Client: The surface my binder covers is a stretch of helices and loops, with a little strand, where aromatic and aliphatic side chains lie among lysines, an arginine and histidines. It belongs to a DinB-like domain-containing protein from Cytophagales.

The target sequence is MKITYQDLTEEILKRTKFCLEFARSIRDISDAKLNHRPTDISWSALECIEHLNRYSEFYLPIFMKEIENKSGASKDYFSTGWLGKKFAESVKPLSEGASKMPTFKSKNPLHQELDPSVIDEFTTDLEAFLKSLNAGLDGVDLDKRVSTTLPIIKLKLGDAMRVYTFHNHRHIEQARKALESY

My starting binder is MSKKLNKDEIREEHYEALLELLKNGKGLNPEEVDDELDKIVEKVAEDHGADSDEEYEEVEDLMVQVLAQMMNQ

The predicted pose of the binder on its target:
């Protein structure tokens, strides 16, 4: 699938701003509500955001370095990799038609009461990412393969940015539903 | 004709095969990783009688779901 640099930039900005605005809007909600789990095996809003913070910690240094480097040729589009396209589709928000992820019997969510400063970390990281994108993606090598959180799996930079962005939105919607279950 | 696919059993087989690949696949280049993933999908599809293109794609999509879940740990 070919995606223009303009369409990718607009997609990232739209979803990142949505996540940022949501995170800001919930900052002053009570700790009890922010830590409420819909069920014993579901994440609270803060657990969703803490999970996202680990992805920001991994991916944003990579993305912002490549955006600064502008090591690519001038291009109008990149072509999704097969695995990268499938990953992006699988982590989209459920409201956009992605399937629910299965729960494996050997996995339990970390049961943890978290501090609302988790939200501050998330908003700080997303603000830095948005600032890095001010000049757009022109000249960035979106076909360059970068590491993912799975040790042996690499994706094209454009695919990793899509996965990161869709995954953020997916878990922000999950965080909203956790708050609504209170 | 092919059997109706048991998604839970397919996911469990994918999980075990992917764990082995992640454990033993250090040093593989991206092309070699893609080849190993294709082999896993092909093996799981055979084991579960996924004979049509649609059934094979379903097995493949289930592998991607398992990988995505492993990433979301």
């Amino acid at each position: 699938m070919k995606i223009t640099y303009q369409d990718l930039t607009e997609e990232i900005l739209k979803r990142t701003k949505f996540c940022l605005e949501f995170a800001r809007s919930i900052r002053d909600i009570s700790d009890a509500k922010l830590n409420h789990r819909p069920t014993d095996i579901s994440w609270s809003a803060l657990e969703c955001i803490e999970h996202l913070n680990r992805y920001s910690e991994f991916y944003l240094p990579i993305f912002m370095k490549e955006i600064e480097n502008k090591s690519g040729a001038s291009k109008d589009y990149f072509s999704t990799g097969w695995l990268g396209k499938k990953f992006a589709e699988s982590v989209k928000p459920l409201s956009e038609g992605a399937s629910k992820m299965p729960t494996f019997k050997s996995k339990n969510p970390l049961h943890q009461e978290l501090d609302p400063s988790v939200i501050d970390e998330f908003t700080t990281d997303l603000e830095a990412f948005l600032k890095s994108l001010n000049a757009g993606l022109d000249g960035v090598d979106l076909d360059k393969r970068v590491s993912t959180t799975l040790p042996i799996i690499k994706l094209k930079l454009g695919d990793a940015m899509r996965v990161y962005t869709f995954h953020n939105h997916r878990h922000i919607e999950q965080a909203r539903k956790a708050l609504e279950s209170y | 004709m092919s059997k109706k696919l048991n998604k839970d059993e397919i996911r469990e087989e994918h999980y075990e095969a992917l764990l082995e690949l992640l454990k033993n696949g250090k040093g593989l280049n991206p092309e070699e990783v893609d080849d190993e993933l294709d082999k896993i999908v092909e093996k799981v599809a055979e084991d579960h009688g996924a004979d049509s293109d649609e059934e094979y794609e379903e097995v493949e999509d289930l592998m991607v779901q398992v990988l995505a879940q492993m990433m979301n740990q």

Consultant: All structures and outcomes here are inferred by computation, not observed. The binder has three helices. The first reaches the target's loops at P102, F104, L150 and I152, and the second meets the target's R145 and I152. The third runs past the target's W82, K86 and F87 and ends at its H51, Y55 and H167. Every swap is in the binder, and each trial builds on and is compared with the current lead, initially your starting design.

Client: For the first trial, are E13Q and E55Q expected to be affinity-enhancing or affinity-reducing?

Consultant: Expected to be neither, so the starting design stays. These positions, in helices 1 and 3, have no lasting contact with the target as glutamate or glutamine, which probably explains why their charge is dispensable.

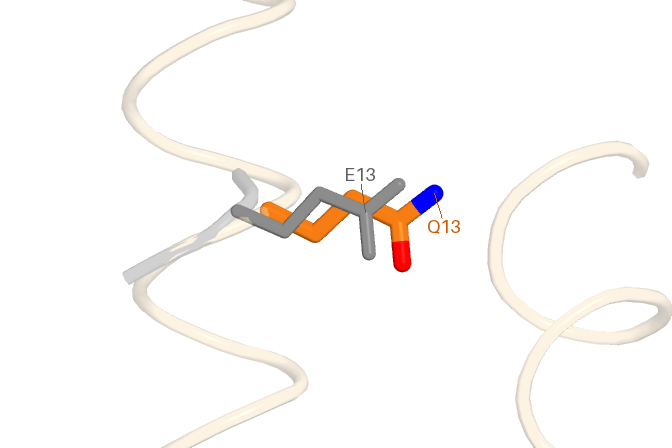
E13Q has no target residue near enough to draw; close-ups show the old side chain in gray, the new in orange and target residues in blue. Here and below, any dashes link polar atoms that lie close in one sampled model; only those that persist from model to model count as bonds in the text.

Client: Estimate whether R11Y, V33S, V64S and L67G improve, impair or maintain binding.

Consultant: They likely impair it severely. Binder R11 and V33 originally touch the target's P102 and I152, while V64 and L67 cover its F87. The variant cannot be placed reliably. Stripping away so much hydrophobic surface is a plausible cause, though no single swap can be blamed.

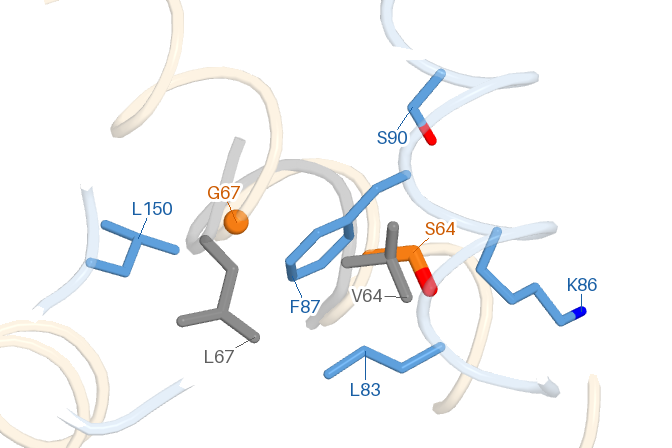
V64S and L67G near the target's L83, K86, F87 and L150.

Client: Would A68V leave the binder binding any differently from the current lead?

Consultant: Yes, more strongly in the prediction, and it becomes the current lead. The helix 3 alanine touches the target's F87 and M101; valine keeps both and also reaches V91. Its extra methyl groups seem to fill spare hydrophobic space, outweighing a few contacts lost elsewhere.

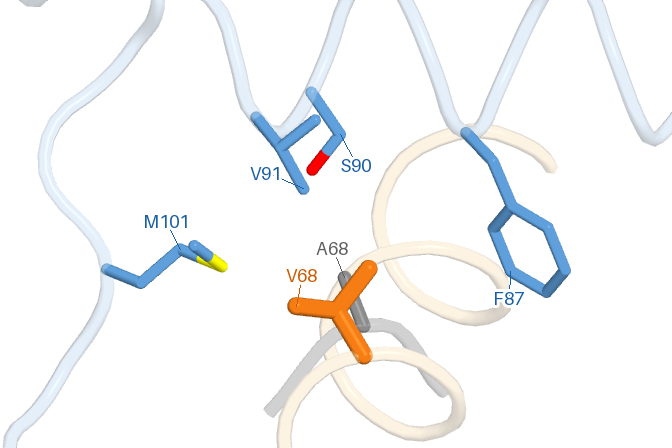
A68V among the target's F87, S90, V91 and M101.

Client: So if I introduce D34E and V64I, does predicted binding go down?

Consultant: No, it goes up, and both carry forward. In helix 2, aspartate only grazes the target's W82, whereas the longer glutamate rests against it and forms a salt bridge with the target's R145. Isoleucine keeps valine's contacts with target K86 and F87 while adding hydrophobic bulk. Either swap could supply the gain.

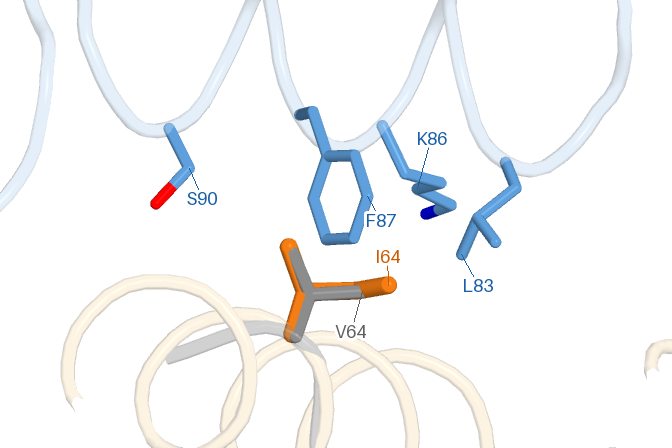
V64I beside the target's L83, K86, F87 and S90.

Client: Are G25W, D61E, L67F and N72L expected to raise or lower affinity?

Consultant: Expected to lower it greatly. The tryptophan, in a binder loop, gains contact with the target's P151 and I152, the phenylalanine extends to its L150 and I153, and E61 keeps the salt bridge to its K86. However, leucine cannot make the side-chain hydrogen bond from binder N72 to target Y55, and binder L37, E57 and V68 lose contacts. The added bulk may unsettle the fit.

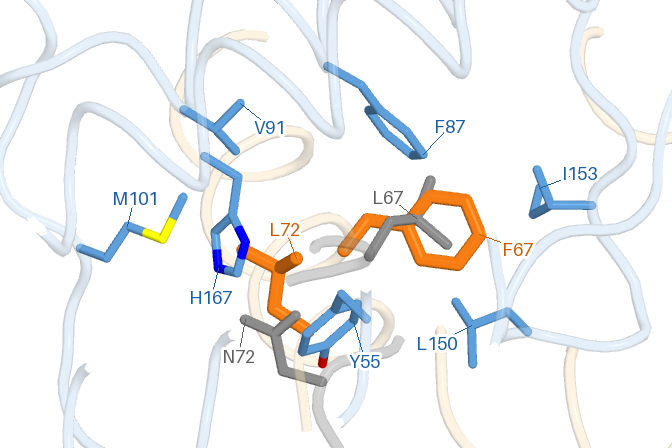
N72L and L67F with the target's Y55, F87, L150, I153 and H167.

Client: Estimate what L67T alone does to binding.

Consultant: It likely impairs it. Threonine still touches the target's F87, but it is smaller, more polar and less comfortable in a helix than leucine, so it probably suits that ring less well. Binder E57 also loses its salt bridge to target K86.

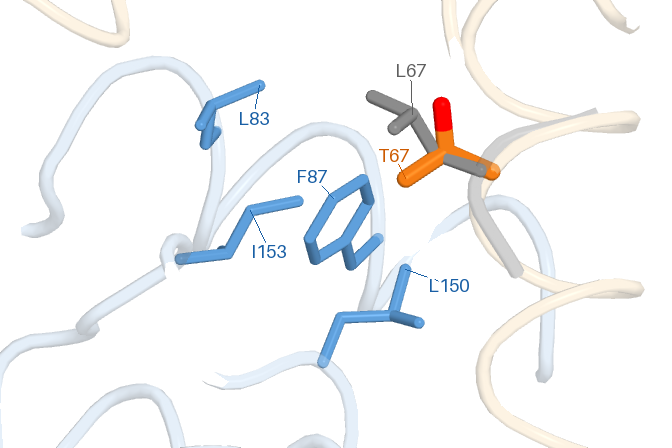
L67T facing the target's L83, F87, L150 and I153.

Client: Would K3P, D8Q, D38Q and V41I make the binder hold the target any differently?

Consultant: Yes, more strongly according to the model, and all four join the current lead. Binder positions 3 and 8 stay off the interface. In helix 2, D38 only brushes the target's W82 and V41 has no stable contact, but Q38 and I41 both lie against that tryptophan. Better coverage of its broad ring is a reasonable explanation, although no swap is isolated.

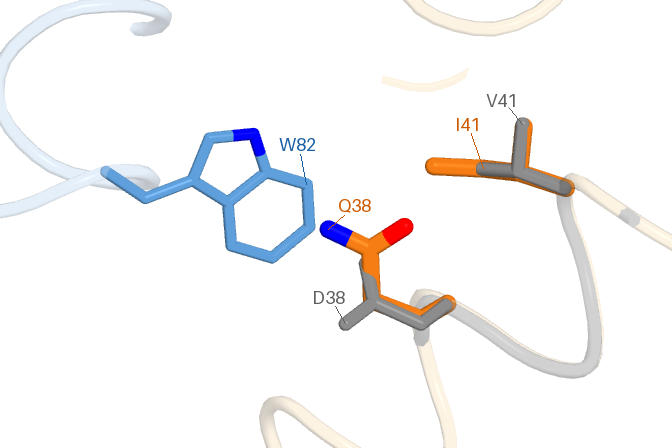
D38Q and V41I next to the target's W82.

Client: If I introduce E34M and Q69F, does predicted binding go down?

Consultant: Yes, it drops sharply, and no dependable complex emerges. Methionine lacks the charge that pairs binder E34 with target R145. Phenylalanine's side chain cannot replace the hydrogen bond from binder Q69 to the backbone of target P102. Either loss might matter.

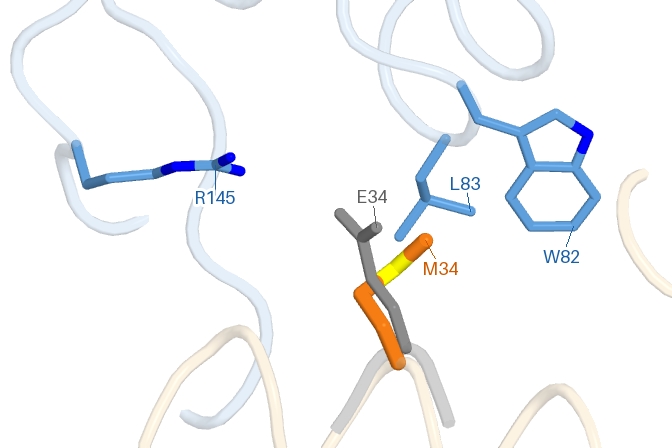
E34M with the target's W82, L83 and R145.

Client: Is N72H expected to enhance or reduce affinity?

Consultant: Expected to do neither, so asparagine stays. At the end of helix 3, it touches the target's H51 and hydrogen-bonds to its Y55. Histidine instead hydrogen-bonds to the target's H51 and H167, apparently an even trade between polar partners.

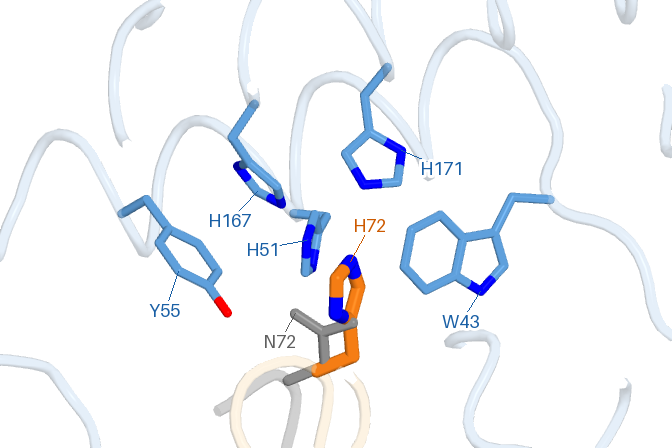
N72H amid the target's H51, Y55, H167 and H171.

Client: Estimate whether M63F and N72V improve, impair or maintain binding.

Consultant: They likely impair it. Binder M63 only skims the target's W82, and phenylalanine there finds no regular partner. Valine touches target H167 and hydrogen-bonds through the backbone, but offers this polar site no polar side chain. Binder E57 and E60 also lose contacts with target K86, so the cause may be shared.

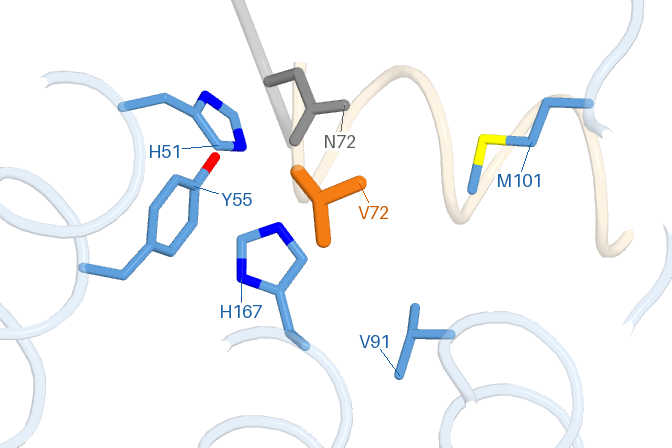
N72V near the target's H51, Y55 and H167.

Client: Would L21N, E60L, V68I and Q69Y change binding relative to the current lead?

Consultant: Yes, it is predicted to be much weaker. Asparagine gives up leucine's contact with target I152. L60 still touches the target's W82 and K86, but without glutamate's hydrogen bond and salt bridge. Y69 stays against target F104 yet loses the hydrogen bond to the backbone of target P102. I68 keeps valine's partners, making the other swaps likelier causes.

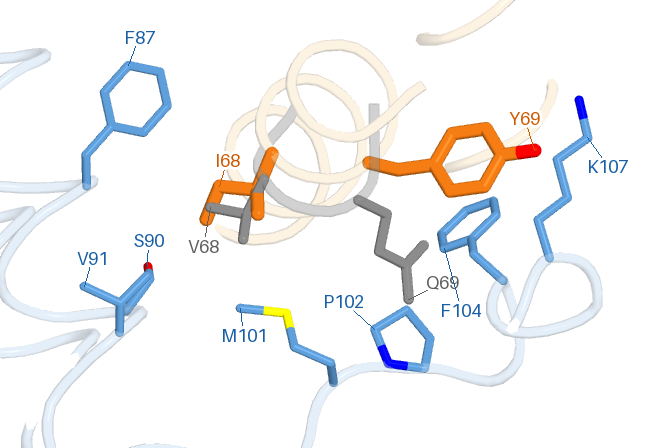
V68I and Q69Y with the target's F87, V91, M101, P102 and F104.

Client: So if I introduce N72D, does modelled binding go down?

Consultant: No, it holds steady, and the current lead is unchanged. Aspartate keeps the hydrogen bond to the target's Y55 and adds others to its H51 and H167. These bring no evident gain, perhaps because taking a charge out of water has its own cost.

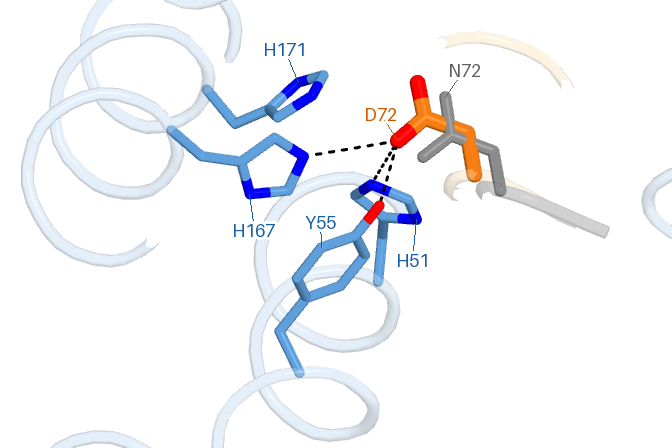
N72D among the target's H51, Y55, H167 and H171.

Client: Are E34I, I64N, Q65L and M71S expected to be affinity-enhancing or affinity-reducing?

Consultant: Expected to be strongly reducing, with no trustworthy placement on the target. In the current lead, binder E34 pairs with target R145, I64 covers target F87, Q65 touches target M101, and M71 spans the target's F87, T148 and L150. Removing that charge while turning hydrophobic contacts polar plausibly undermines several regions together.

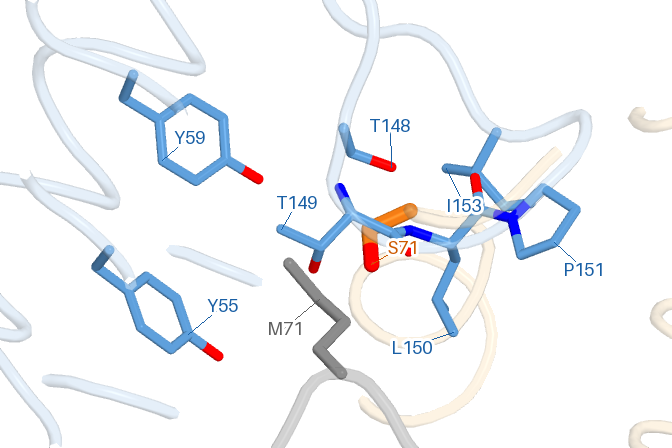
M71S, with the variant laid onto the earlier design's pose, near the target's Y55, T148 and L150.

Client: Estimate the effect of L22R, E34G, L67A and Q73N on binding.

Consultant: They likely impair it badly. Binder L22 sits against the target's L150 and I152, which arginine hardly reaches. Glycine forfeits the salt bridge to target R145, and alanine offers target F87 less surface. N73, at the binder's tip, makes only glancing contact. Binder I41 and E60 also let go of target W82, suggesting a broadly loosened interface.

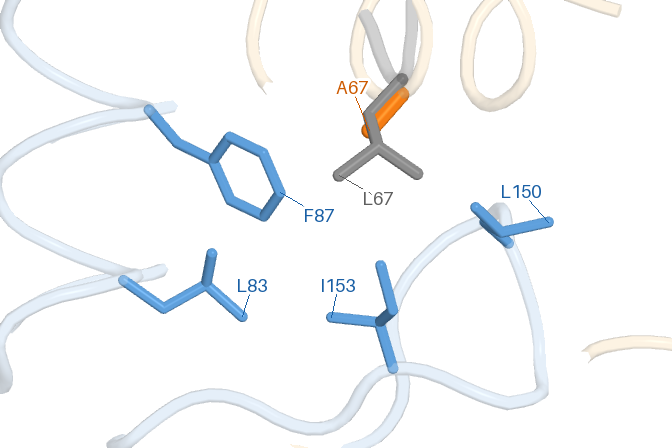
L67A opposite the target's L83, F87, L150 and I153.

Client: Would Q38M and V68I leave binding any different?

Consultant: No, essentially no different in the prediction, so neither is kept. Methionine lies against the target's W82 as glutamine does, and isoleucine meets the same target F87, V91 and M101 as valine. Both sites appear to tolerate these replacements.

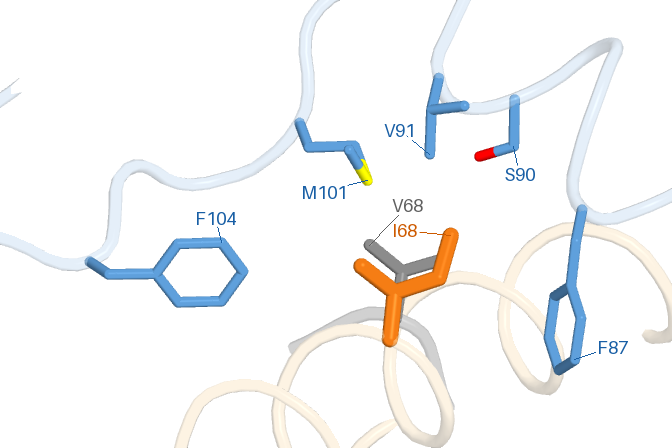
V68I surrounded by the target's F87, V91, M101 and F104.

Client: If I introduce D61P, does predicted binding go down?

Consultant: Yes, it drops. Aspartate forms a salt bridge with the target's K86, while proline makes no persistent contact. Proline also lacks the backbone NH that a helix needs, and distortion of helix 3 could explain why binder E57 loses its own bridge and E60 its hydrogen bond to target W82.

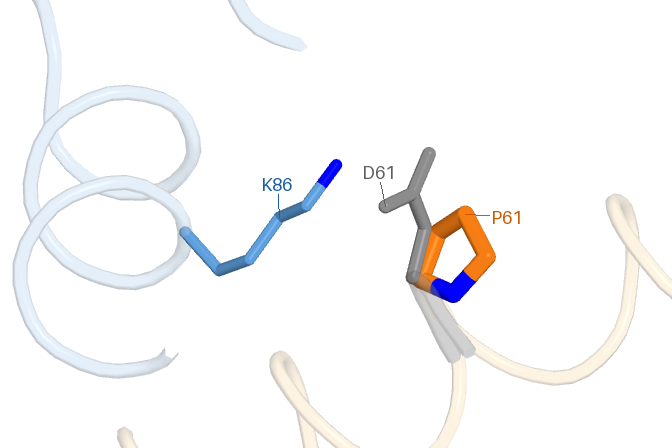
D61P beside the target's K86.

Client: Are E60N and L67K expected to strengthen or weaken binding?

Consultant: Expected to weaken it greatly, and the binder's position becomes uncertain. Asparagine removes the charge that pairs with target K86, while lysine puts a charge where leucine meets target F87. Both look unfavorable, but their effects cannot be separated.

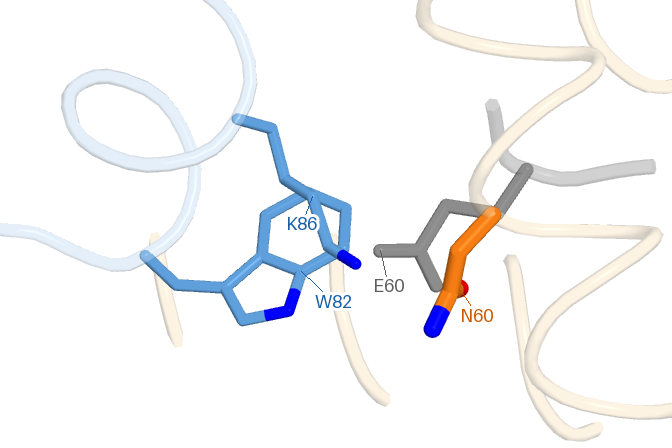
E60N near the target's W82 and K86.

Client: Estimate whether E60D and Q65S improve, impair or maintain binding.

Consultant: They likely impair it. Aspartate preserves the salt bridge to the target's K86 but loses glutamate's packing and hydrogen bond with its W82. Serine still touches target M101, as glutamine does. That points to the shortened acid, without excluding a cost from serine.

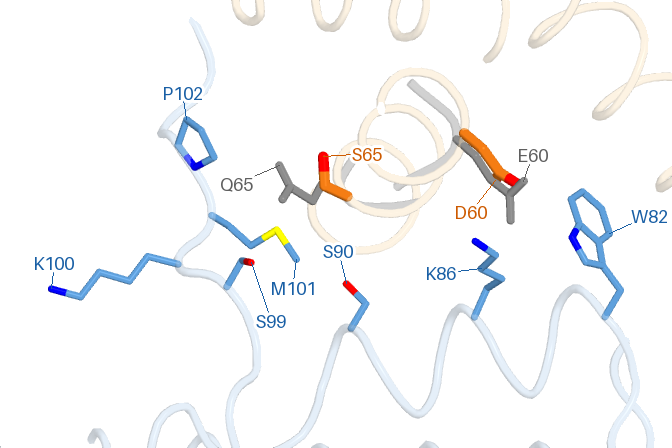
E60D and Q65S with the target's W82, K86, M101 and P102.

Client: Which design comes out best overall?

Consultant: The current lead, carrying K3P, D8Q, D34E, D38Q, V41I, V64I and A68V. It is predicted to bind far better than the start, with a confidently modelled interface.

Its sequence is MSPKLNKQEIREEHYEALLELLKNGKGLNPEEVEDELQKIIEKVAEDHGADSDEEYEEVEDLMIQVLVQMMNQ

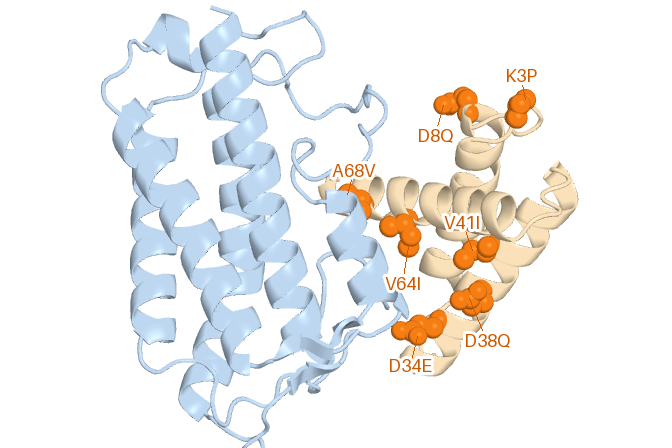
The whole final complex, with the target pale blue, the binder pale orange and side chains that differ from the start as orange spheres.

Client: What does this target want from a binder?

Consultant: The predictions favor aliphatic side chains around the target's F87: isoleucine at binder position 64, leucine at 67, valine or isoleucine at 68 and methionine at 71. They favor covering target W82 with binder L37, I41 and glutamine or methionine at 38, and keeping binder L21 and L22 against the target's I152 loop.

Around those patches, they favor glutamate at binder position 34 for target R145, and binder E57, E60 and D61 for target K86, with E60 long enough to reach W82 too. Glutamine at binder position 69 suits the backbone of target P102, and asparagine, histidine or aspartate at 72 suits the site around target H51. Many of these preferences rest on combined swaps, so they remain tentative. The predictions argue against shrinking the hydrophobic contacts or making them polar, replacing hydrogen-bonding or salt-bridging side chains with hydrophobic ones, and putting proline inside helix 3.